# Editing a minibinder against DNA gyrase subunit B

The target sequence came from DNA gyrase subunit B of Enterobacteriaceae: MNTQKLLDTYMLVGAGLSRVKYEIFTGDEGSYAFITIYAYEPHFHIKGYDSLKLDETVDVRSQIEGHFADTYQ

The starting binder had 90 residues: NIVTIPITANLTSIKGQLFQLLTEEKADLDLVQTEEGLNYGLEMFKDEFFMKLKVALGYANLEVPDEDIKAKVEKTAEEVRAKIKEALNQ

Structure prediction before any mutation:
């Protein structure tokens, strides 16, 4: 049975206009984040989507914050 | 077959997220109160849900054609539309 559950949702906001939502899912094959990238100018819209495979041995928040800094700032 | 398992498990969670999305992230635009606004919100939902299913299926190592994913997305969007209309009329 391949069941995937949403465990948590994070919204990270960097300097300027970077706003990115991370939704943490877990299932039989491990955990991953589904990522939504927002833009607010010229109007609110979703800029795109991404994903991140999570390392089960590393704190989720640490991975997300590192990924955000490396990818969206 | 392959699509049935991941979509059923994700559908319950994602349906809840869509209702919240349409009522919370669209509050500035008041979109769910008109047919035009509801259509716009559901198109945004369909894009997000399609990508969520593709990502979920990919991490589950399941190959599902995009057209099958889209068919499930369209069916789900119509179920959610019906539930939103029911809630607004109650």
């Amino acid at each position: 049975m391949n069941t995937q559950k949403l465990l948590d949702t994070y919204m990270l906001v960097g300097a300027g206009l970077s706003r990115v939502k991370y939704e943490i899912f877990t299932g039989d094959e491990g955990s991953y984040a589904f990522i939504t990238i927002y833009a607010y100018e010229p109007h609110f819209h979703i800029k795109g989507y991404d994903s991140l495979k999570l390392d089960e041995t590393v704190d989720v928040r640490s991975q997300i914050e590192g990924h955000f800094a490396d990818t969206y700032q | 077959n392959i699509v049935t398992i991941p979509i059923t498990a994700n559908l319950t969670s994602i349906k809840g997220q869509l209702f919240q999305l349409l009522t919370e992230e669209k509050a500035d635009l008041d979109l769910v109160q008109t047919e035009e606004g509801l259509n716009y919100g559901l198109e945004m939902f369909k894009d997000e849900f399609f990508m969520k299913l593709k990502v979920a299926l990919g991490y589950a190592n399941l190959e599902v054609p995009d057209e099958d994913i889209k068919a499930k997305v369209e069916k789900t969007a119509e179920e959610v539309r019906a539930k939103i209309k029911e809630a607004l009329n109650q």

The site lay across the target's β-strands, against the binder's second helix. From that helix, Glu48, Met51, Val55 and Tyr59 together covered target Tyr32, Phe34, Tyr49, Ser51 and Lys53. Binder Lys52 rested on target Phe34 and formed a salt bridge with Glu23, while Gln17, on the binder's second strand, touched target Leu6.

All structures and binding outcomes here were predictions from a modeled interface, not measurements. Each variant was compared with the parent sequence, meaning the best design up to that point.

## Q17E and Y59R

With Q17E and Y59R, predicted binding was far weaker, and no reliable pose emerged. Binder Tyr59 had lain against target Tyr32 and hydrogen-bonded to Ser51 and the Lys53 backbone. Flexible arginine may have replaced that ring poorly, although the contact with target Leu6 was also at stake.

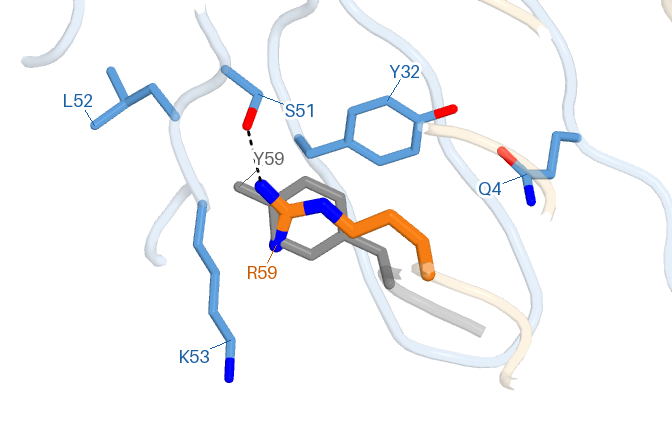
Y59R near target Tyr32, Ser51 and Lys53, with the old side chain gray, the new one orange and target residues blue. Only one of the repeated predictions is pictured each time, with dashes for its possible hydrogen bonds; the discussion ignores those that don't recur across predictions.

## I5L and E48D

I5L and E48D were predicted to be tolerated, without gain, so neither was kept. Binder position 5 lost a marginal contact with target Asn2. In a shifted pose, the shorter Asp48 still met target Tyr49 and still placed a negative charge near Glu23.

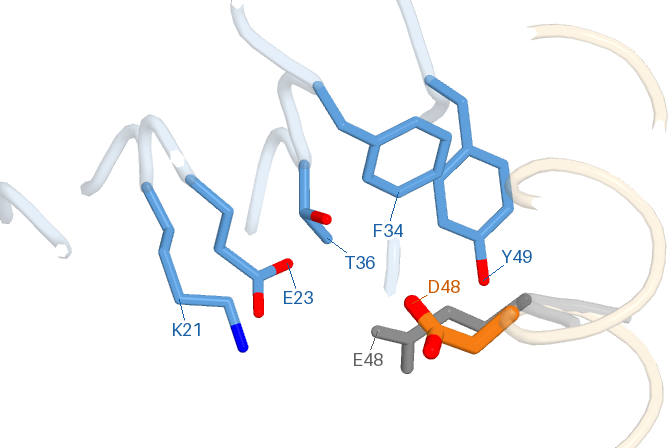
E48D beside target Lys21, Glu23 and Tyr49.

## A9N, N10L and E48V

A9N, N10L and E48V left predicted binding about the same. Binder positions 9 and 10 stayed off the interface. Valine preserved packing on target Tyr49 and removed the like charge beside Glu23, suggesting that this repulsion had cost little.

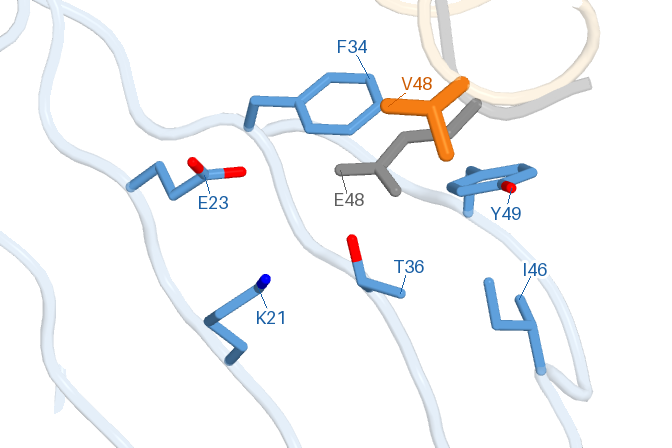
E48V with target Glu23, Phe34 and Tyr49.

## Q17N, K75E and K85E

The variant with Q17N, K75E and K85E was about as likely to bind, by the model. The pose moved and binder Asn17 let go of target Leu6, apparently a dispensable contact. Both charge reversals sat on the binder's third helix, clear of the interface.

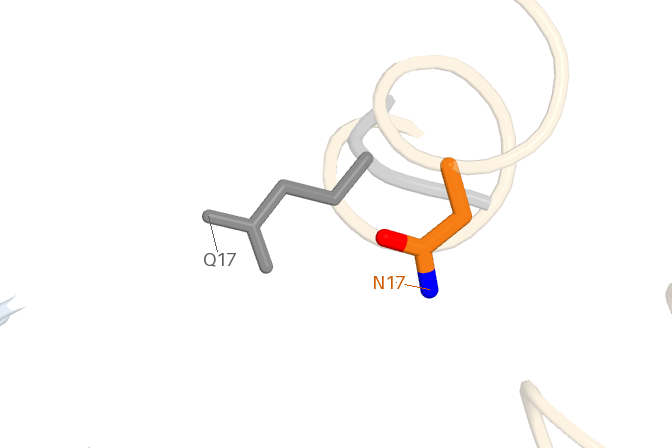
Q17N, with the old binder laid onto the new pose and no target residue near enough to draw.

## E25K, E48L and Y59Q

Together, E25K, E48L and Y59Q were predicted to be very damaging. The model could not place the binder confidently. Its position 25 had made no steady contact and position 48 had accepted valine, so suspicion fell on losing the Tyr59 ring.

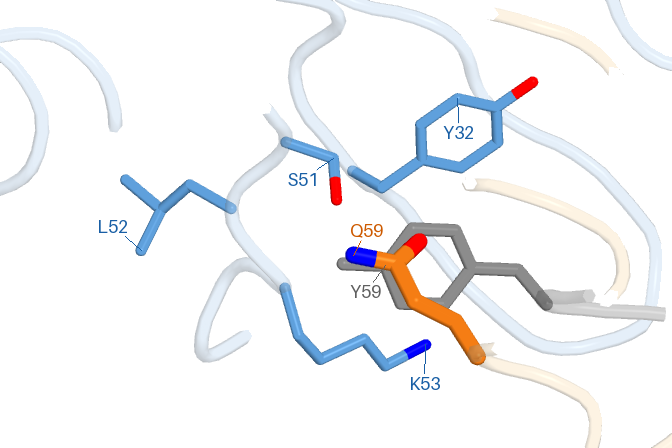
Y59Q laid onto the earlier pose, near target Tyr32, Ser51 and Lys53.

## S13N and K52M

S13N with K52M was expected to hurt badly, and the pose became uncertain. Binder Ser13 had been outside the interface. Methionine offered a long nonpolar chain but no charge, so the missing salt bridge to target Glu23 was a plausible cause.

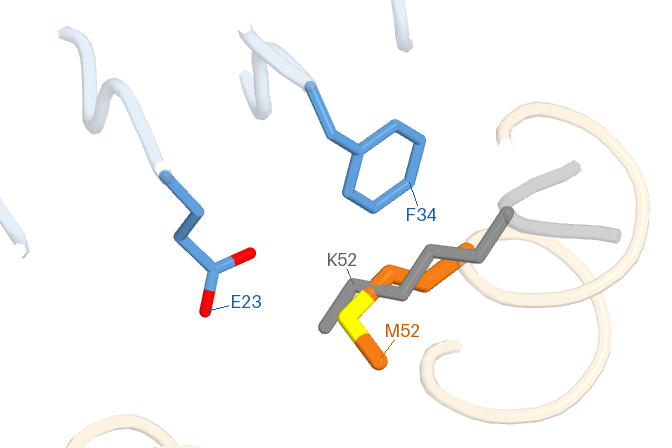
K52M beside target Glu23 and Phe34.

## N10Y and Y59Q

The variant carrying N10Y and Y59Q was predicted to bind far worse, with no dependable pose. Binder position 10 had tolerated an earlier change. That again implicated Tyr59: glutamine could offer hydrogen bonds, but no flat aromatic face for target Tyr32.

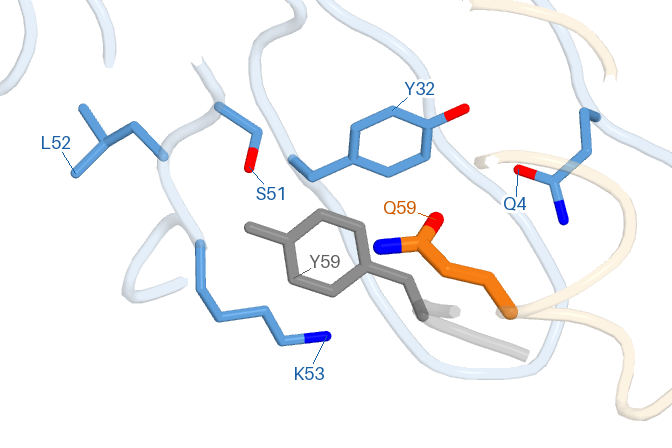
Y59Q among target Gln4, Tyr32, Ser51 and Lys53.

## E48K, M51A and A60R

E48K, M51A and A60R made the design less likely to bind, by the model, and left its placement unresolved. Alanine removed most of the side chain that had covered target Phe34 and Tyr49. The two added positive charges could also have contributed.

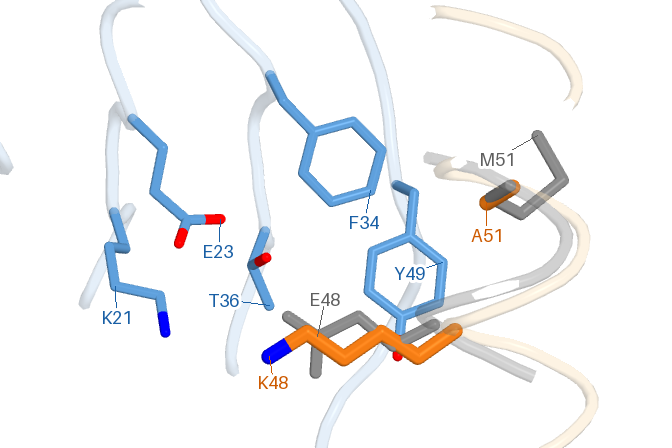
E48K and M51A near target Lys21, Glu23, Phe34 and Tyr49.

## D47F and M51Y

Predicted binding was weaker with D47F and M51Y, and no trustworthy pose was found. Binder Asp47 had only grazed target Tyr49, whereas Met51 had fitted against both Phe34 and Tyr49. Rigid rings may have suited that space less well than flexible methionine did.

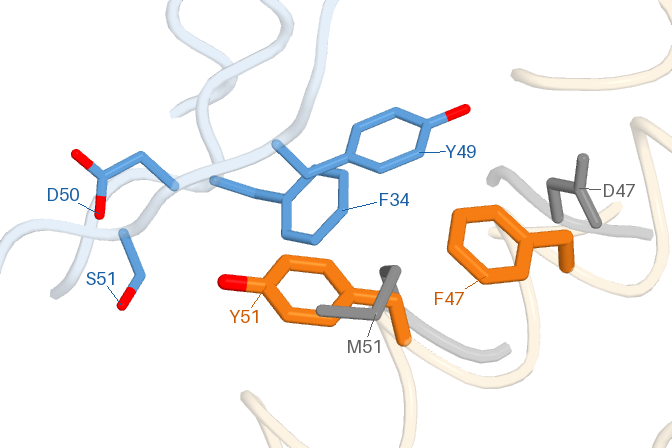
M51Y and D47F with target Phe34 and Tyr49.

## P6A and V55Y

P6A and V55Y were predicted to be advantageous, and this variant became the parent sequence. Binder Ala6 only brushed the target's N-terminal strand. Tyr55 kept valine's contacts with target Phe34 and Ser51 but exchanged Tyr32 for Asp50.

The pose shifted, bringing binder Leu21, Tyr40 and Met44 to target Phe44, while binder Tyr59 lost its hydrogen bond to the target Lys53 backbone. The larger ring may have encouraged this broader fit, though neither replacement was tested alone.

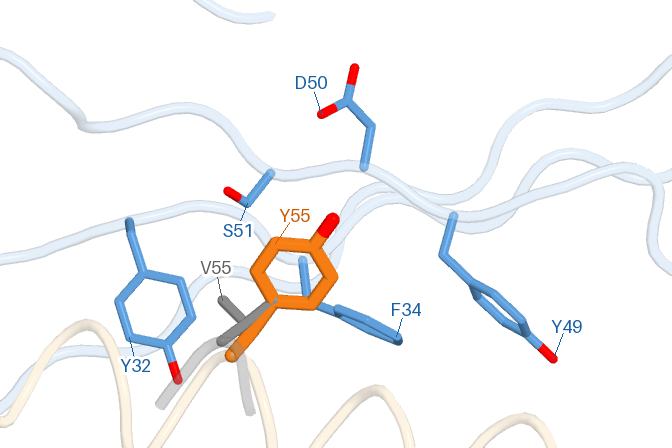
V55Y among target Tyr32, Phe34, Asp50 and Ser51.

## E48Y, A56L and A60Y

E48Y, A56L and A60Y were expected to hurt greatly, and the complex was no longer well defined. In the new parent sequence, binder Glu48 had formed a salt bridge with target Lys21, and Ala56 a backbone hydrogen bond with target Gln4. Losing the charge, or crowding the interface with three larger side chains, could have explained the decline.

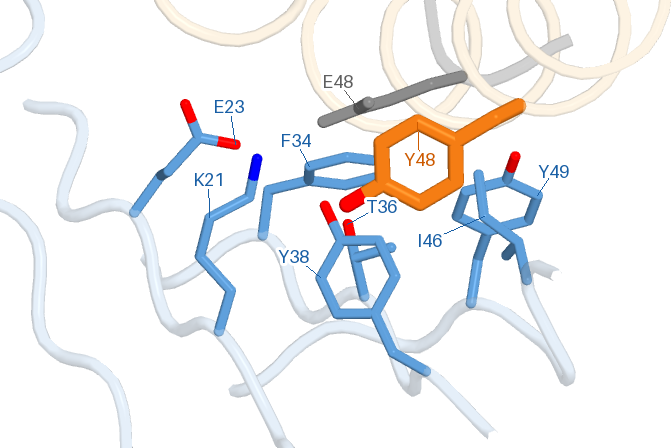
E48Y laid onto the earlier pose, near target Lys21, Glu23 and Tyr49.

## M51F and K52L

With M51F and K52L, the design was far less likely to bind, by the model, and lacked a credible pose. Both original residues had touched target Phe34. Leucine, like methionine earlier, could not pair with target Glu23, and a ring at binder position 51 may have added strain.

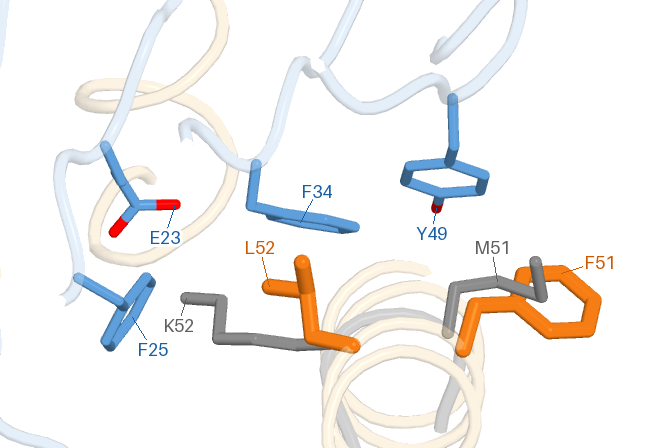
K52L and M51F laid onto the earlier pose, near target Glu23, Phe25, Phe34 and Tyr49.

## L18E, L22E and K75E

Predicted binding was far stronger with L18E, L22E and K75E, and all three were carried forward. Neither leucine had made steady target contact. Now, in a shifted pose, the binder's second strand paired with the target's N-terminal strand. Binder Glu18 and Gln20 formed backbone hydrogen bonds with target Asn2, and binder Glu22 did so with target Gln4 and Leu6.

These two glutamates also lay against target Met1, Thr3 and Lys5, while binder Glu75 stayed out of contact. Some packing disappeared, including binder Leu21 on target Phe44. Because the new hydrogen bonds joined backbones, the replacements probably helped indirectly, perhaps by favoring this alignment near the target's positive Lys5.

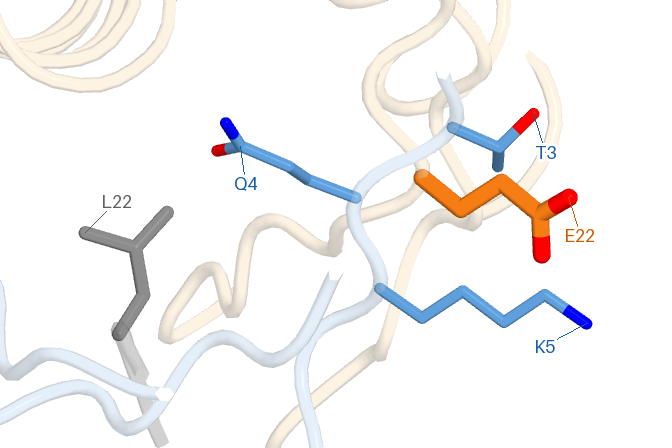
L22E beside target Thr3, Gln4 and Lys5, with the old binder laid onto the new pose.

## Q20L and E24V

Q20L and E24V were expected neither to help nor to hurt, and were not retained. Binder Leu20 preserved the backbone bonds to target Asn2 and Gln4, which needed no particular side chain. Val24 nearly lost touch with target Leu6, at no evident cost.

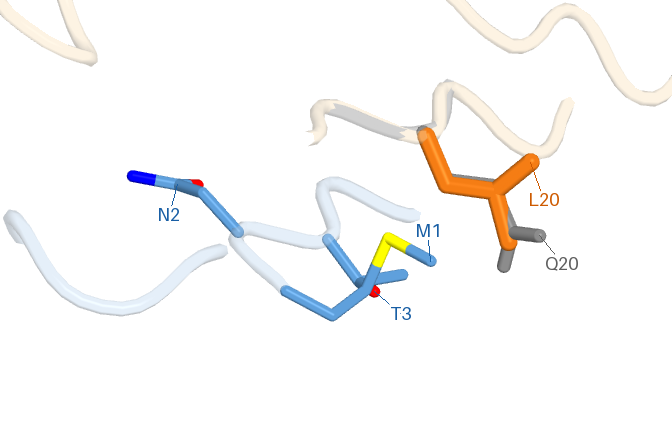
Q20L alongside target Met1, Asn2 and Thr3.

## K52Y and Y59I

The variant with K52Y and Y59I was predicted to bind worse. Binder Tyr52 gained packing and a hydrogen bond with target Tyr32 but gave up the Glu23 salt bridge. Binder Ile59 touched target Glu29 instead of Tyr32, Ser51 and Lys53. The new aromatic contacts apparently did not repay those losses.

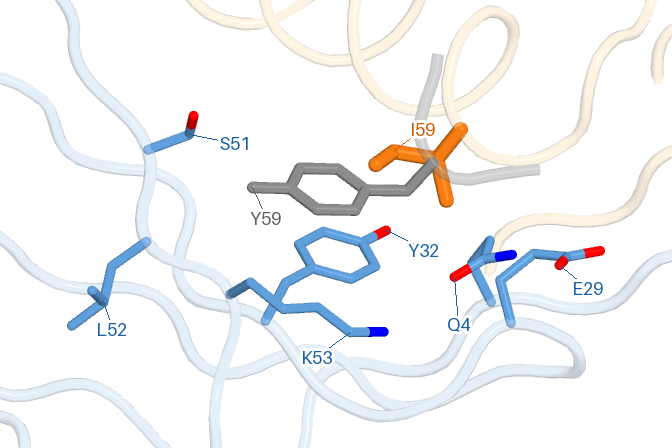
Y59I among target Glu29, Tyr32, Ser51 and Lys53.

## E24L and D47H

E24L and D47H left predicted binding essentially unchanged. Binder Leu24 still touched target Leu6, and His47 added packing and a hydrogen bond on target Tyr49. Binder Glu48, however, lost contact with target Phe34, possibly offsetting that gain.

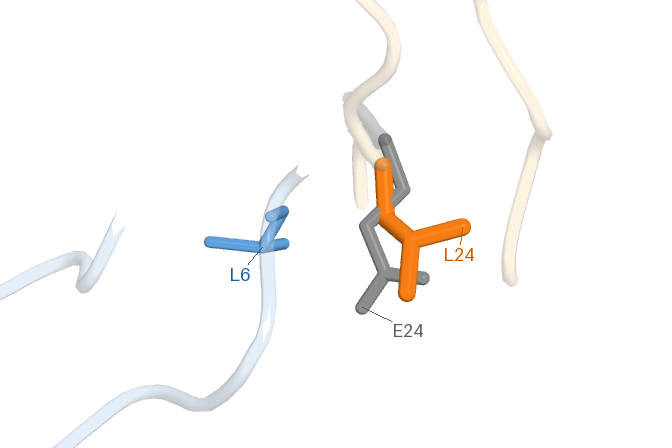
E24L next to target Leu6.

## Q20M, A82E and N89K

Q20M, A82E and N89K were predicted to be tolerated but brought no advantage. Binder Met20 maintained the strand pairing and the contact with target Thr3, as leucine had. The other two replacements lay on the third helix, off the interface.

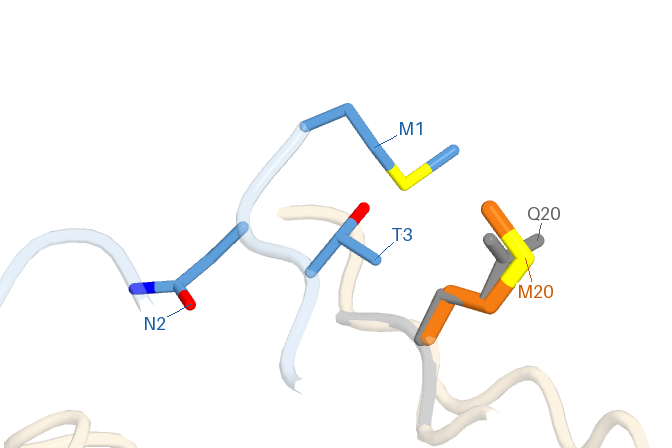
Q20M alongside target Met1, Asn2 and Thr3.

## P6A, L18E, L22E, V55Y and K75E together

The best design carried these five replacements and was predicted to bind far better than the start, with a confidently modeled interface.

Its sequence was: NIVTIAITANLTSIKGQEFQLETEEKADLDLVQTEEGLNYGLEMFKDEFFMKLKYALGYANLEVPDEDIKAKVEETAEEVRAKIKEALNQ

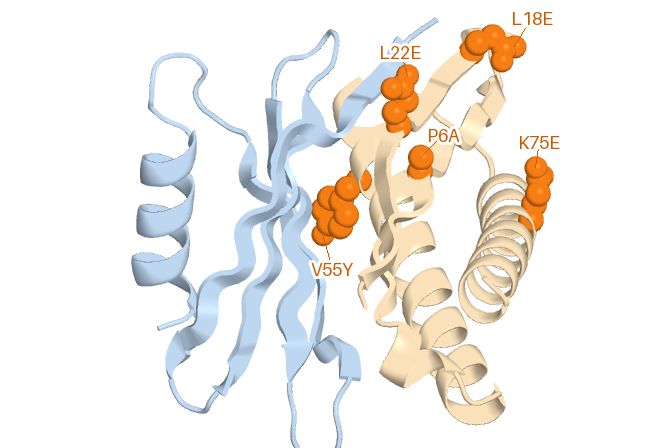
The whole complex, with the target pale blue, the binder pale orange and the side chains changed from the start as orange spheres.

The predictions favored a binder that held this target with both a strand and a helix. Binder positions 18 to 22 paired with the target's N-terminal backbone, with glutamates at 18 and 22 in the favored combination and glutamine, leucine or methionine at 20.

On the helix, they favored flexible Met51 against target Phe34 and Tyr49, positive Lys52 opposite target Glu23, aromatic Tyr55 over target Phe34 and Ser51, and Tyr59 for packing and hydrogen bonding around target Tyr32, Ser51 and Lys53. Binder Tyr40 and Met44 extended the interface to target Phe44.

The changes to avoid were replacements of binder Met51, Lys52 or Tyr59, and simultaneous bulk at 48, 56 and 60. Every such variant had weaker predicted binding, although each combined several replacements, so the contribution of any single side chain remained an inference.